# Designing a minibinder for a Panacea domain-containing protein

The target is a Panacea domain-containing protein from Actinomycetes.

Target sequence: MAAYSAYDVATEIRTRLPGVPVKKLHKLLYYCQAHHVATFNHPLFGETISAWDMGPVVGELWRREKEGDTQEMPPVRCLTEAELNTIGYVLSRYGNLSGTDLERLTHSEAPWIDADAARRRLGQSSHRITLDALRAFFCLEADQSEPGMSDESSGPPIDPAELEIWFQSASDGPPAAVPVADSPEALAARMG

Starting binder: MSKRKKLERQLRYGKKQIKDIQRFMKENPDMSPEQRKIIEKDFKRSKKIFRKLLQKYKEVLAQ

Predicted complex (target, then binder):
């Protein structure tokens, strides 16, 4: 049983949220996988996520931790910068939500709803939430966060100069007082 | 999906990530020094990744 990637992600989550309840941990793992697949079209971890009656669960990790065999497992791979970025984003977006709020949120989203419906229809205790289901839902969610950016639109390419201007402004938030040539805020900071 | 469109999706996502981390820091000024250090490291990481994606996107558009 080679459940090594989800364990590494869970360890990172627990470092940042000591004492996180196990059900909340699994919802955070779900969002880590969902957003990573949506962003990079590649899973963050290889273990399957399933809809249980209480929400999404990484079944292999949950079973191994309940049986007490996780402390001796060597790490299989180090997390990359992109993977650490996904975890940081998920914790900033979802980490302050209660387990009840996360349950409500996951239960309102198609990947869980569809898998839970299949679970009930087939009389099963769990049903897989596929990477394709995550990709479809969370890619669409990301497109709607930036107006006019859906794949269905034939709009022009994003203007990289506009992104650069925005990025410079975002980078000049409460940082060191080192000026940048083109920013009104940096010019104002230089003037005092 | 084309290489240009994939990069555009990653850039939209990266912009959202940066904005969400900034909002989190602004809304939680009383976080512990330890938590602040972690969040600021995450913010720096997200900006570094975005810069690399933007550079790659410019290269794709220039071909």
């Amino acid at each position: 049983m080679a459940a090594y990637s989800a364990y590494d992600v869970a360890t990172e989550i627990r470092t940042r949220l000591p004492g996180v309840p196990v059900k909340k941990l699994h919802k955070l793992l779900y969002y880590c996988q969902a957003h990573h697949v949506a962003t990079f079209n590649h899973p963050l971890f290889g273990e399957t996520i399933s809809a249980w009656d209480m929400g999404p669960v990484v079944g292999e990790l949950w079973r191994r931790e309940k049986e007490g065999d996780t402390q001796e497992m060597p790490p299989v791979r180090c997390l990359t910068e992109a993977e650490l970025n996904t975890i940081g984003y998920v914790l900033s977006r979802y980490g302050n939500l209660s387990g009840t709020d996360l349950e409500r949120l996951t239960h309102s989203e198609a990947p869980w709803i569809d898998a839970d419906a299949a679970r009930r229809r087939l009389g099963q205790s769990s049903h897989r939430i596929t990477l394709d289901a995550l990709r479809a839902f969370f890619c669409l969610e990301a497109d709607q966060s930036e107006p006019g950016m859906s794949d269905e639109s034939s709009g022009p390419p994003i203007d990289p100069a506009e992104l650069e201007i925005w990025f410079q402004s975002a980078s000049d938030g409460p940082p060191a007082a080192v000026p940048v040539a083109d920013s009104p805020e940096a010019l104002a900071a230089r003037m005092g | 999906m084309s290489k240009r469109k994939k990069l555009e999706r990653q850039l939209r996502y990266g912009k959202k990530q940066i904005k969400d981390i900034q909002r989190f820091m602004k809304e939680n000024p009383d976080m512990s020094p330890e938590q602040r250090k972690i969040i600021e490291k995450d913010f720096k990481r997200s900006k570094k990744i975005f810069r690399k994606l933007l550079q790659k996107y410019k290269e794709v558009l220039a071909q």

All structures and outcomes here are computed predictions, not laboratory measurements.

## Variant 1

What happens to predicted affinity when E8F, Y13L, K16R and R45W are introduced into the binder?

Result: It rises, and this variant becomes the working design.

The binder shifts on the target. On its first helix, F8 gives up a hydrogen bond to the target's I158 backbone but packs more broadly, against M149, S150, D151 and I158. L13 rests on target Y89, where the tyrosine had reached H35, T39 and A142. Binder R16 keeps the lysine's hydrogen bond to Y89 and adds a salt bridge to target E141. On the second helix, W45 loses the arginine's salt bridge to target E81 and finds no steady partner. No single substitution can take the credit.

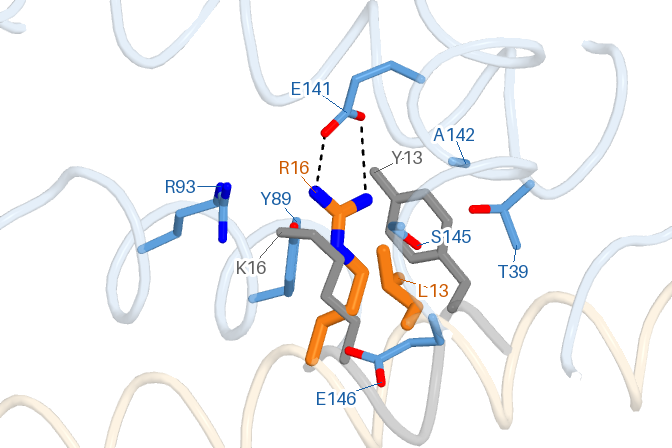
K16R and Y13L near target Y89, E141 and A142, with old side chains gray, new ones orange and target residues blue. Throughout, dashed lines are the polar contacts of just the one model drawn; the text goes by what most predictions agree on, which may be fewer bonds.

## Variant 2

Is predicted binding better after I49E, or not?

Result: No, it is far worse.

On the second helix, I49 packs against target N85. Glutamate makes no lasting contact, and the binder moves. A charged group probably suits this packing site poorly.

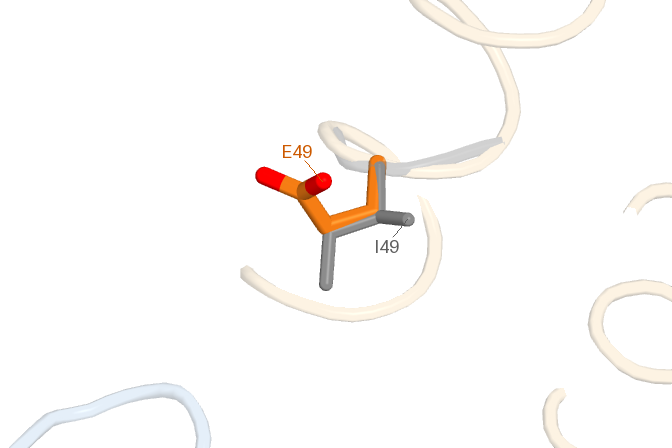
I49E, with the old binder overlaid on the new pose and no target residue close enough to draw.

## Variant 3

Is the Q17I variant predicted to be a poorer binder than the working design?

Result: Yes, much poorer.

Q17, on the first helix, hydrogen-bonds to the target's S92 and G88 backbone. Isoleucine packs against N85 and Y89 but cannot form these bonds, which likely explains the loss.

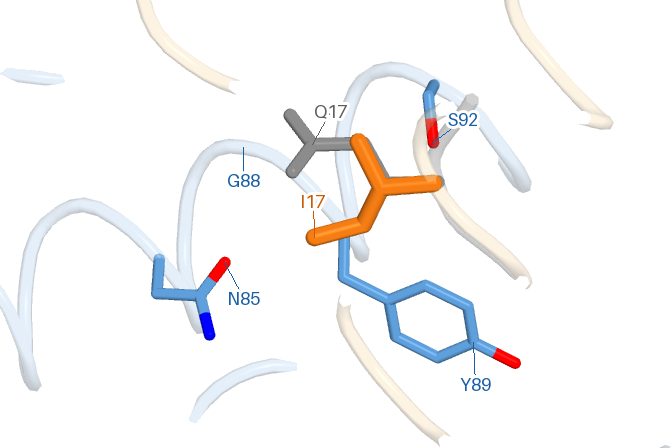
Q17I beside target N85, G88, Y89 and S92.

## Variant 4

What is the predicted verdict on D20Y: a help, a hindrance, or neither?

Result: A major hindrance.

The first helix's D20 forms a salt bridge with target R93. Tyrosine packs against Y89, S92, R93 and M149 and hydrogen-bonds to E146, but the binder shifts and its F8 leaves M149 and S150. The new contacts apparently cannot repay the lost charge pair and disturbed fit.

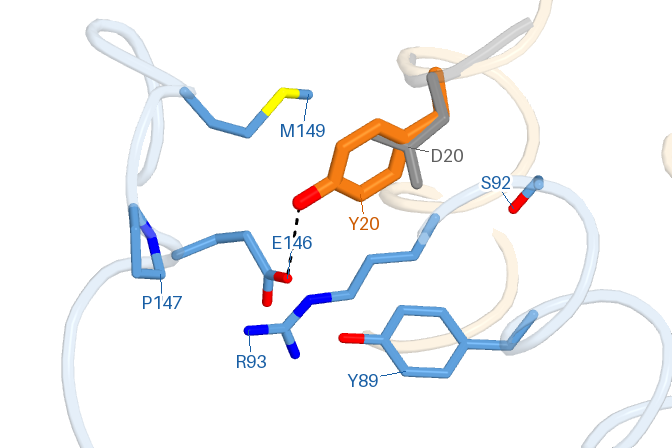
D20Y among target Y89, S92, R93, E146 and M149.

## Variant 5

With F8R, R9N, K19R and F43V, is the binder predicted to hold the target more tightly or more loosely than the working design?

Result: Far more loosely.

In a shifted pose, R8 retains only I158 from the phenylalanine's target patch. N9 merely grazes D143, whereas arginine bonded to the target's D151 and A38 backbone. R19 preserves the salt bridge to target E146, and V43 gives up only a marginal contact. Positions 8 and 9 are the likeliest culprits.

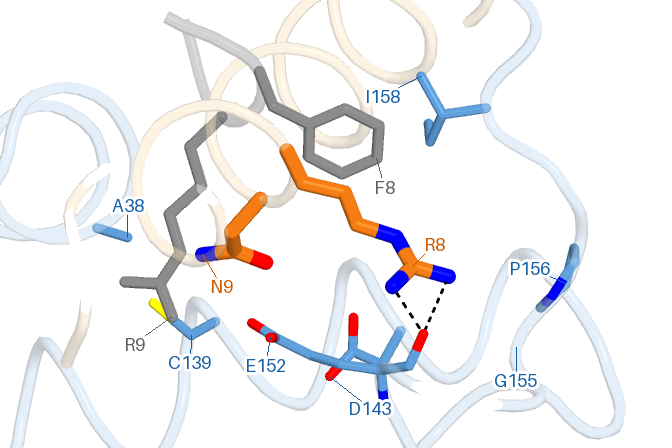
F8R and R9N near target A38, D143 and I158.

## Variant 6

What happens to predicted affinity with R9N, L13F, D20E and K47Q?

Result: It falls sharply.

The original residues engage the target's D151, Y89, R93 and F167, respectively. The variant cannot be placed reliably on the target, so there are no new contacts to explain the fall.

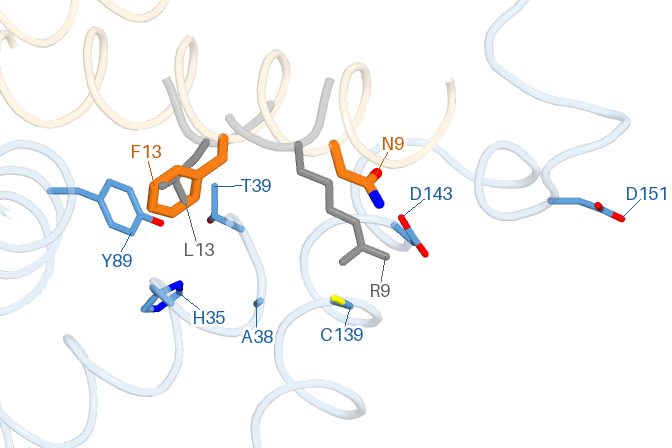
L13F and R9N near target T39, Y89 and D151.

## Variant 7

Is predicted binding better after R12I, K19R, F43W and L61M, or not?

Result: No, it is much worse.

Binder R12 forms salt bridges with target D143 and D151 and hydrogen-bonds to the backbone of A142 and M149. Isoleucine only packs against E146 and M149, and the pose changes. R19 and M61 keep their predecessors' partners, while W43 gains target G173 and P174. Removing a positive charge from an acidic region is the most plausible cause, though it is not tested alone.

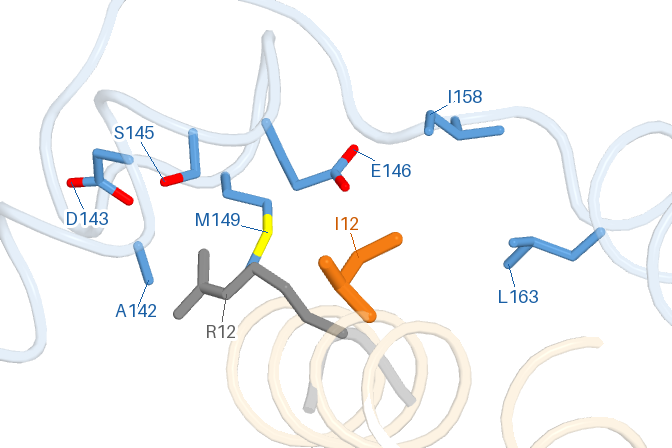
R12I beside target A142, D143, E146 and M149.

## Variant 8

Is the variant with F8W, L13I, R16P and K47T predicted to be a poorer binder than the working design?

Result: Yes, poorer by a wide margin.

P16 loses the arginine's bonds to target Y89 and E141, and proline, lacking a backbone NH, may also distort the first helix. As the binder moves, W8 reaches toward target P156, P157 and W166, and I13 swaps Y89 for T39 and A142. The shorter T47 only brushes target F167.

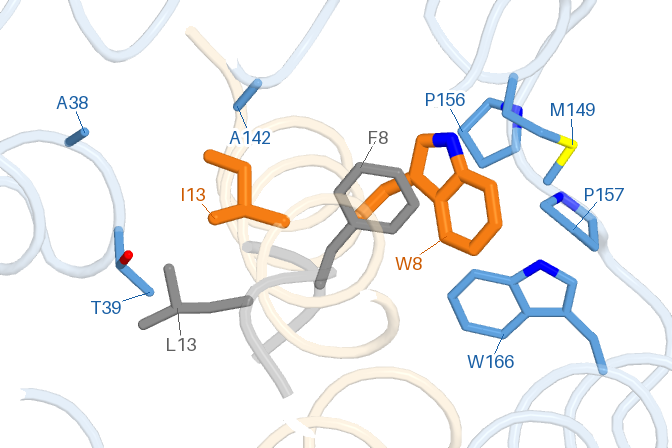
F8W and L13I near target T39, A142, M149 and W166.

## Variant 9

Is Q10M predicted to be a help, a hindrance, or neither?

Result: A hindrance.

On the first helix, methionine keeps the glutamine's packing against target F40 and adds E81, A82 and a backbone hydrogen bond with N85. However, binder Q17 loses its hydrogen bonds to G88 and S92. That indirect cost may outweigh the local gain.

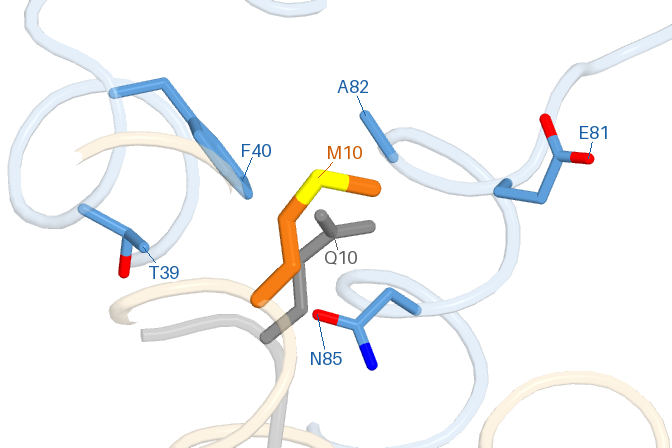
Q10M beside target F40, E81, A82 and N85.

## Variant 10

Is the R9I variant predicted to bind more tightly or more loosely than the working design?

Result: Much more loosely.

R9 reaches from the first helix to the target's A38 backbone, T39 and D151. Isoleucine only skims C139, and the binder repositions. Together with the R9N variants, this suggests a need for arginine's length and charge.

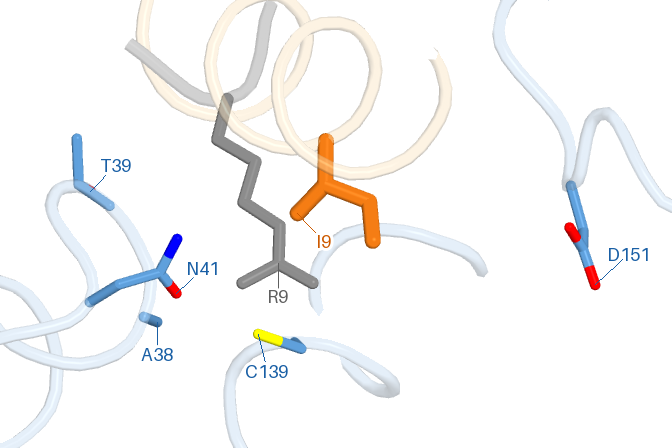
R9I near target A38, T39, C139 and D151.

## Variant 11

What happens to predicted affinity when L13F, K15T, F24Q and L61I are introduced?

Result: It drops steeply.

The pose shifts, and F13 lies against target A38, T39, C139 and A142 instead of Y89. T15 still touches target W166 but loses the lysine's salt bridge to E146. Q24 exchanges packing on N96 for a hydrogen bond to S92, while I61 stays on P160. The lost charge and lost aromatic ring could both contribute.

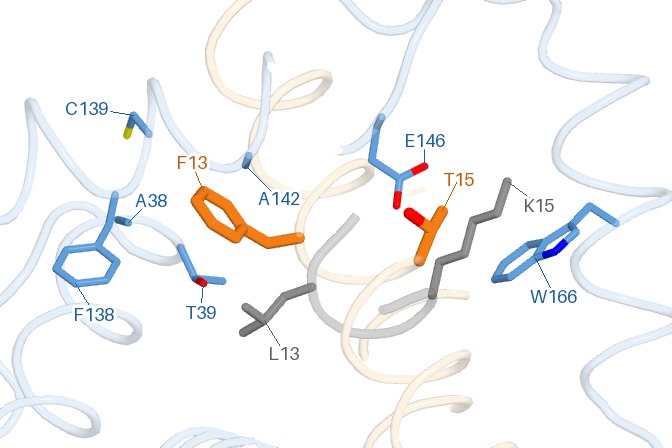
L13F and K15T near target T39, A142, E146 and W166.

## Variant 12

Is predicted binding better after Q10L, or not?

Result: No, it is far worse.

Leucine keeps target F40 and adds N85, while binder F8 loses S150 and binder R16 loses E146. These small changes do not explain so large a drop, but neither hydrophobic replacement matches glutamine here.

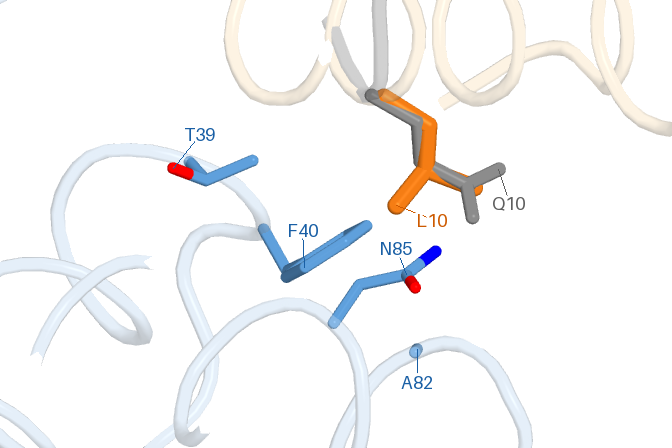
Q10L beside target T39, F40 and N85.

## Variant 13

Is the W45R variant predicted to be a poorer binder than the working design?

Result: No, it is a better binder and becomes the working design.

Tryptophan has no steady target contact. Restoring arginine to the second helix recovers the salt bridge to target E81 and packing against L84 and N85, apparently outweighing the like charge of the target's nearby R16. The pose adjusts, and binder R9 now pairs with D143. Variant 1 therefore seems to have improved despite R45W.

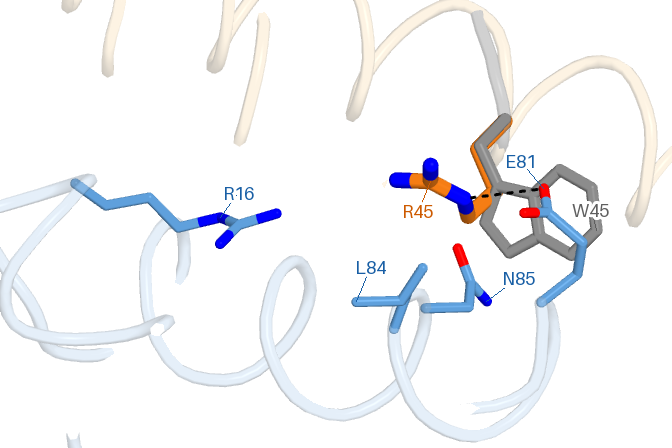
W45R near target R16, E81, L84 and N85, with the old binder overlaid on the new pose.

## Variant 14

What is the predicted verdict on K5Q, Q17D, F24M and K47L together: a help, a hindrance, or neither?

Result: A serious hindrance.

Q5 gains a hydrogen bond to target D151, and L47 stays on F167. But the shorter D17 trades glutamine's current hydrogen bonds with target N85 for a bond to S92, and M24 scarcely reaches N96, where phenylalanine covered L91, S92 and N96. The binder shifts and its R9 loses D143. These losses probably outweigh the gains.

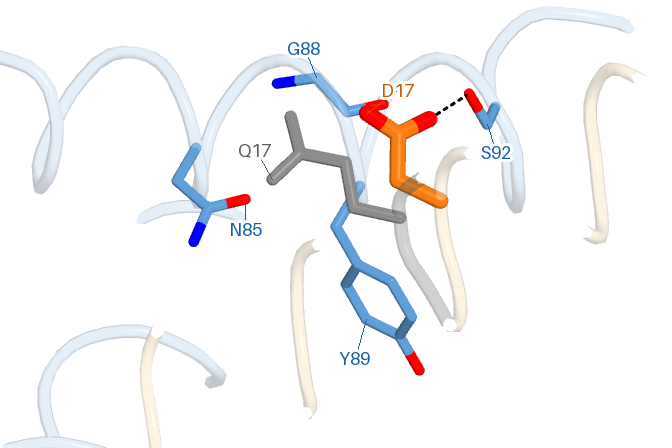
Q17D beside target N85, G88, Y89 and S92.

## Variant 15

Is the K58R variant predicted to bind more tightly or more loosely than the working design?

Result: Neither; it binds about as well and is not carried forward.

Late in the second helix, both side chains pack against target P160 and form a salt bridge with E164. Either long, positive residue appears to serve.

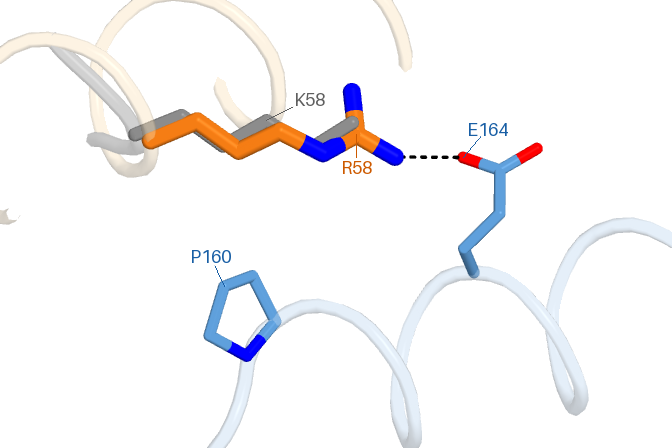
K58R beside target P160 and E164.

## Variant 16

What happens to predicted affinity with D20L, F24M, D42K and I49E?

Result: It falls a long way.

D20L removes the salt bridge to target R93, and D42K puts a positive charge where aspartate paired with target R16. E49 again has no stable partner. The binder settles elsewhere, with L20 on target A38 and C139, and both M24 and K42 touching F40. Breaking the charge pairs may help dislodge it.

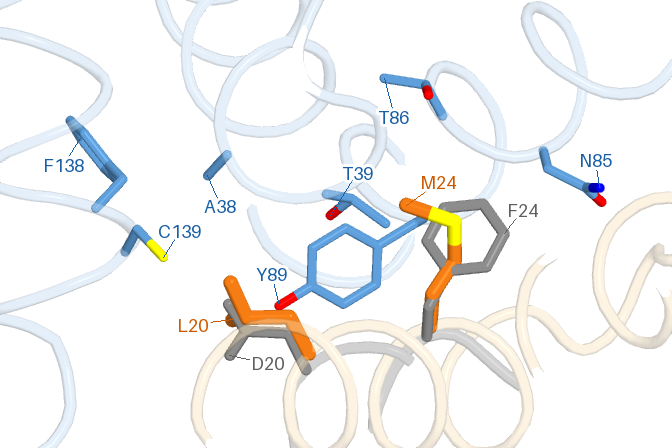
F24M and D20L near target A38, T39, Y89 and C139, with the old binder overlaid on the new pose.

## Variant 17

Is predicted binding better after F24S, or not?

Result: No, it is much worse.

Late in the first helix, F24 lies across target L91, S92 and N96. Serine hardly reaches N96, and binder R9 switches from D143 to D151. Since the glutamine and methionine variants also fare badly, a broad aromatic ring probably fits this surface best.

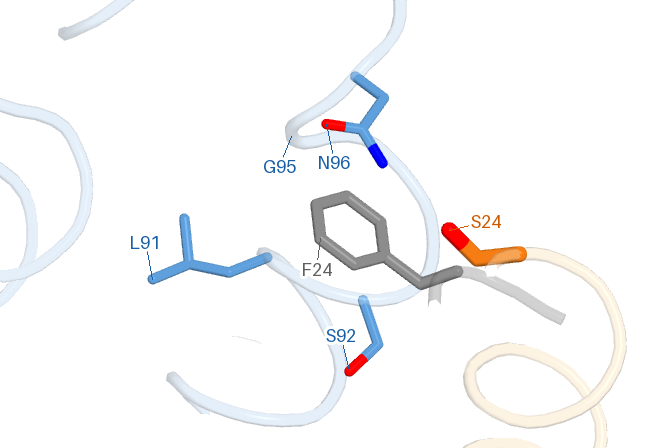
F24S beside target L91, S92 and N96.

## Variant 18

Is the L13F variant predicted to be a poorer binder than the working design?

Result: No, it is about equivalent, and L13 stays.

Phenylalanine keeps the leucine's packing against target Y89 and exchanges A142 for T39. The site seems to accept either hydrophobic residue, suggesting that L13F alone does not explain variants 6 and 11.

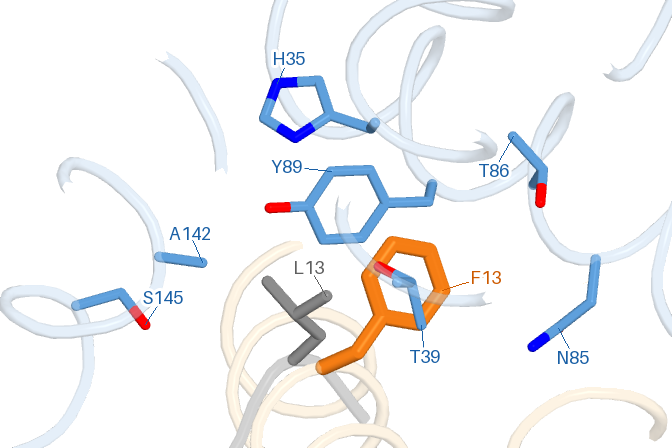
L13F near target T39, Y89 and A142.

## What this target wants from a binder

The best design is variant 13, which carries E8F, Y13L and K16R. It has a confidently modelled interface and is predicted to bind far better than the starting binder.

Final binder: MSKRKKLFRQLRLGKRQIKDIQRFMKENPDMSPEQRKIIEKDFKRSKKIFRKLLQKYKEVLAQ

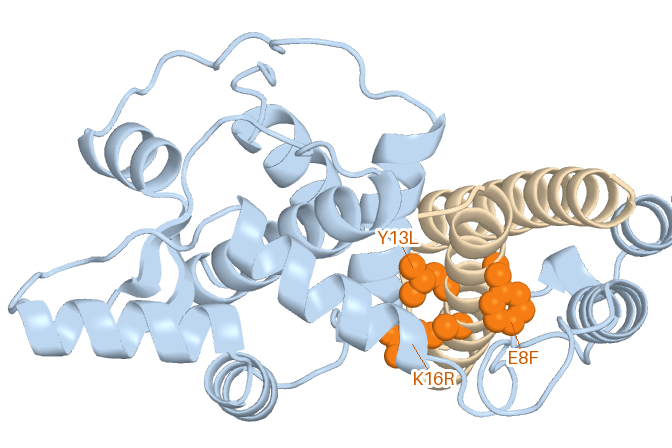
The final complex, with the target pale blue, the binder pale orange and side chains that differ from the start as orange spheres.

The predictions favor long, positive side chains facing the target's acidic residues: binder R9 and R12 near D143, R16 at E141, K19 at E146, R45 at E81, and lysine or arginine at position 58 against E164. Binder D20 and D42 supply the opposite charge for target R93 and R16. Glutamine is preferred at position 17, where it hydrogen-bonds to the target, and at position 10.

For packing, they favor binder F8 against target M149 and I158, leucine or phenylalanine at position 13 against Y89, F24 across L91, S92 and N96, and I49 against N85. Binder I18, F50 and L54 cover the target's hydrophobic L163, W166 and F167, though they are never varied. Support is firmest at positions 9, 10, 13, 17, 20, 24, 45, 49 and 58, each tested alone.

The predictions disfavor trading salt bridges or hydrogen bonds for hydrophobic bulk, shrinking F24, charging position 49 and, probably, placing proline within the first helix. Extra contact at one position can come with a weaker modelled interface overall.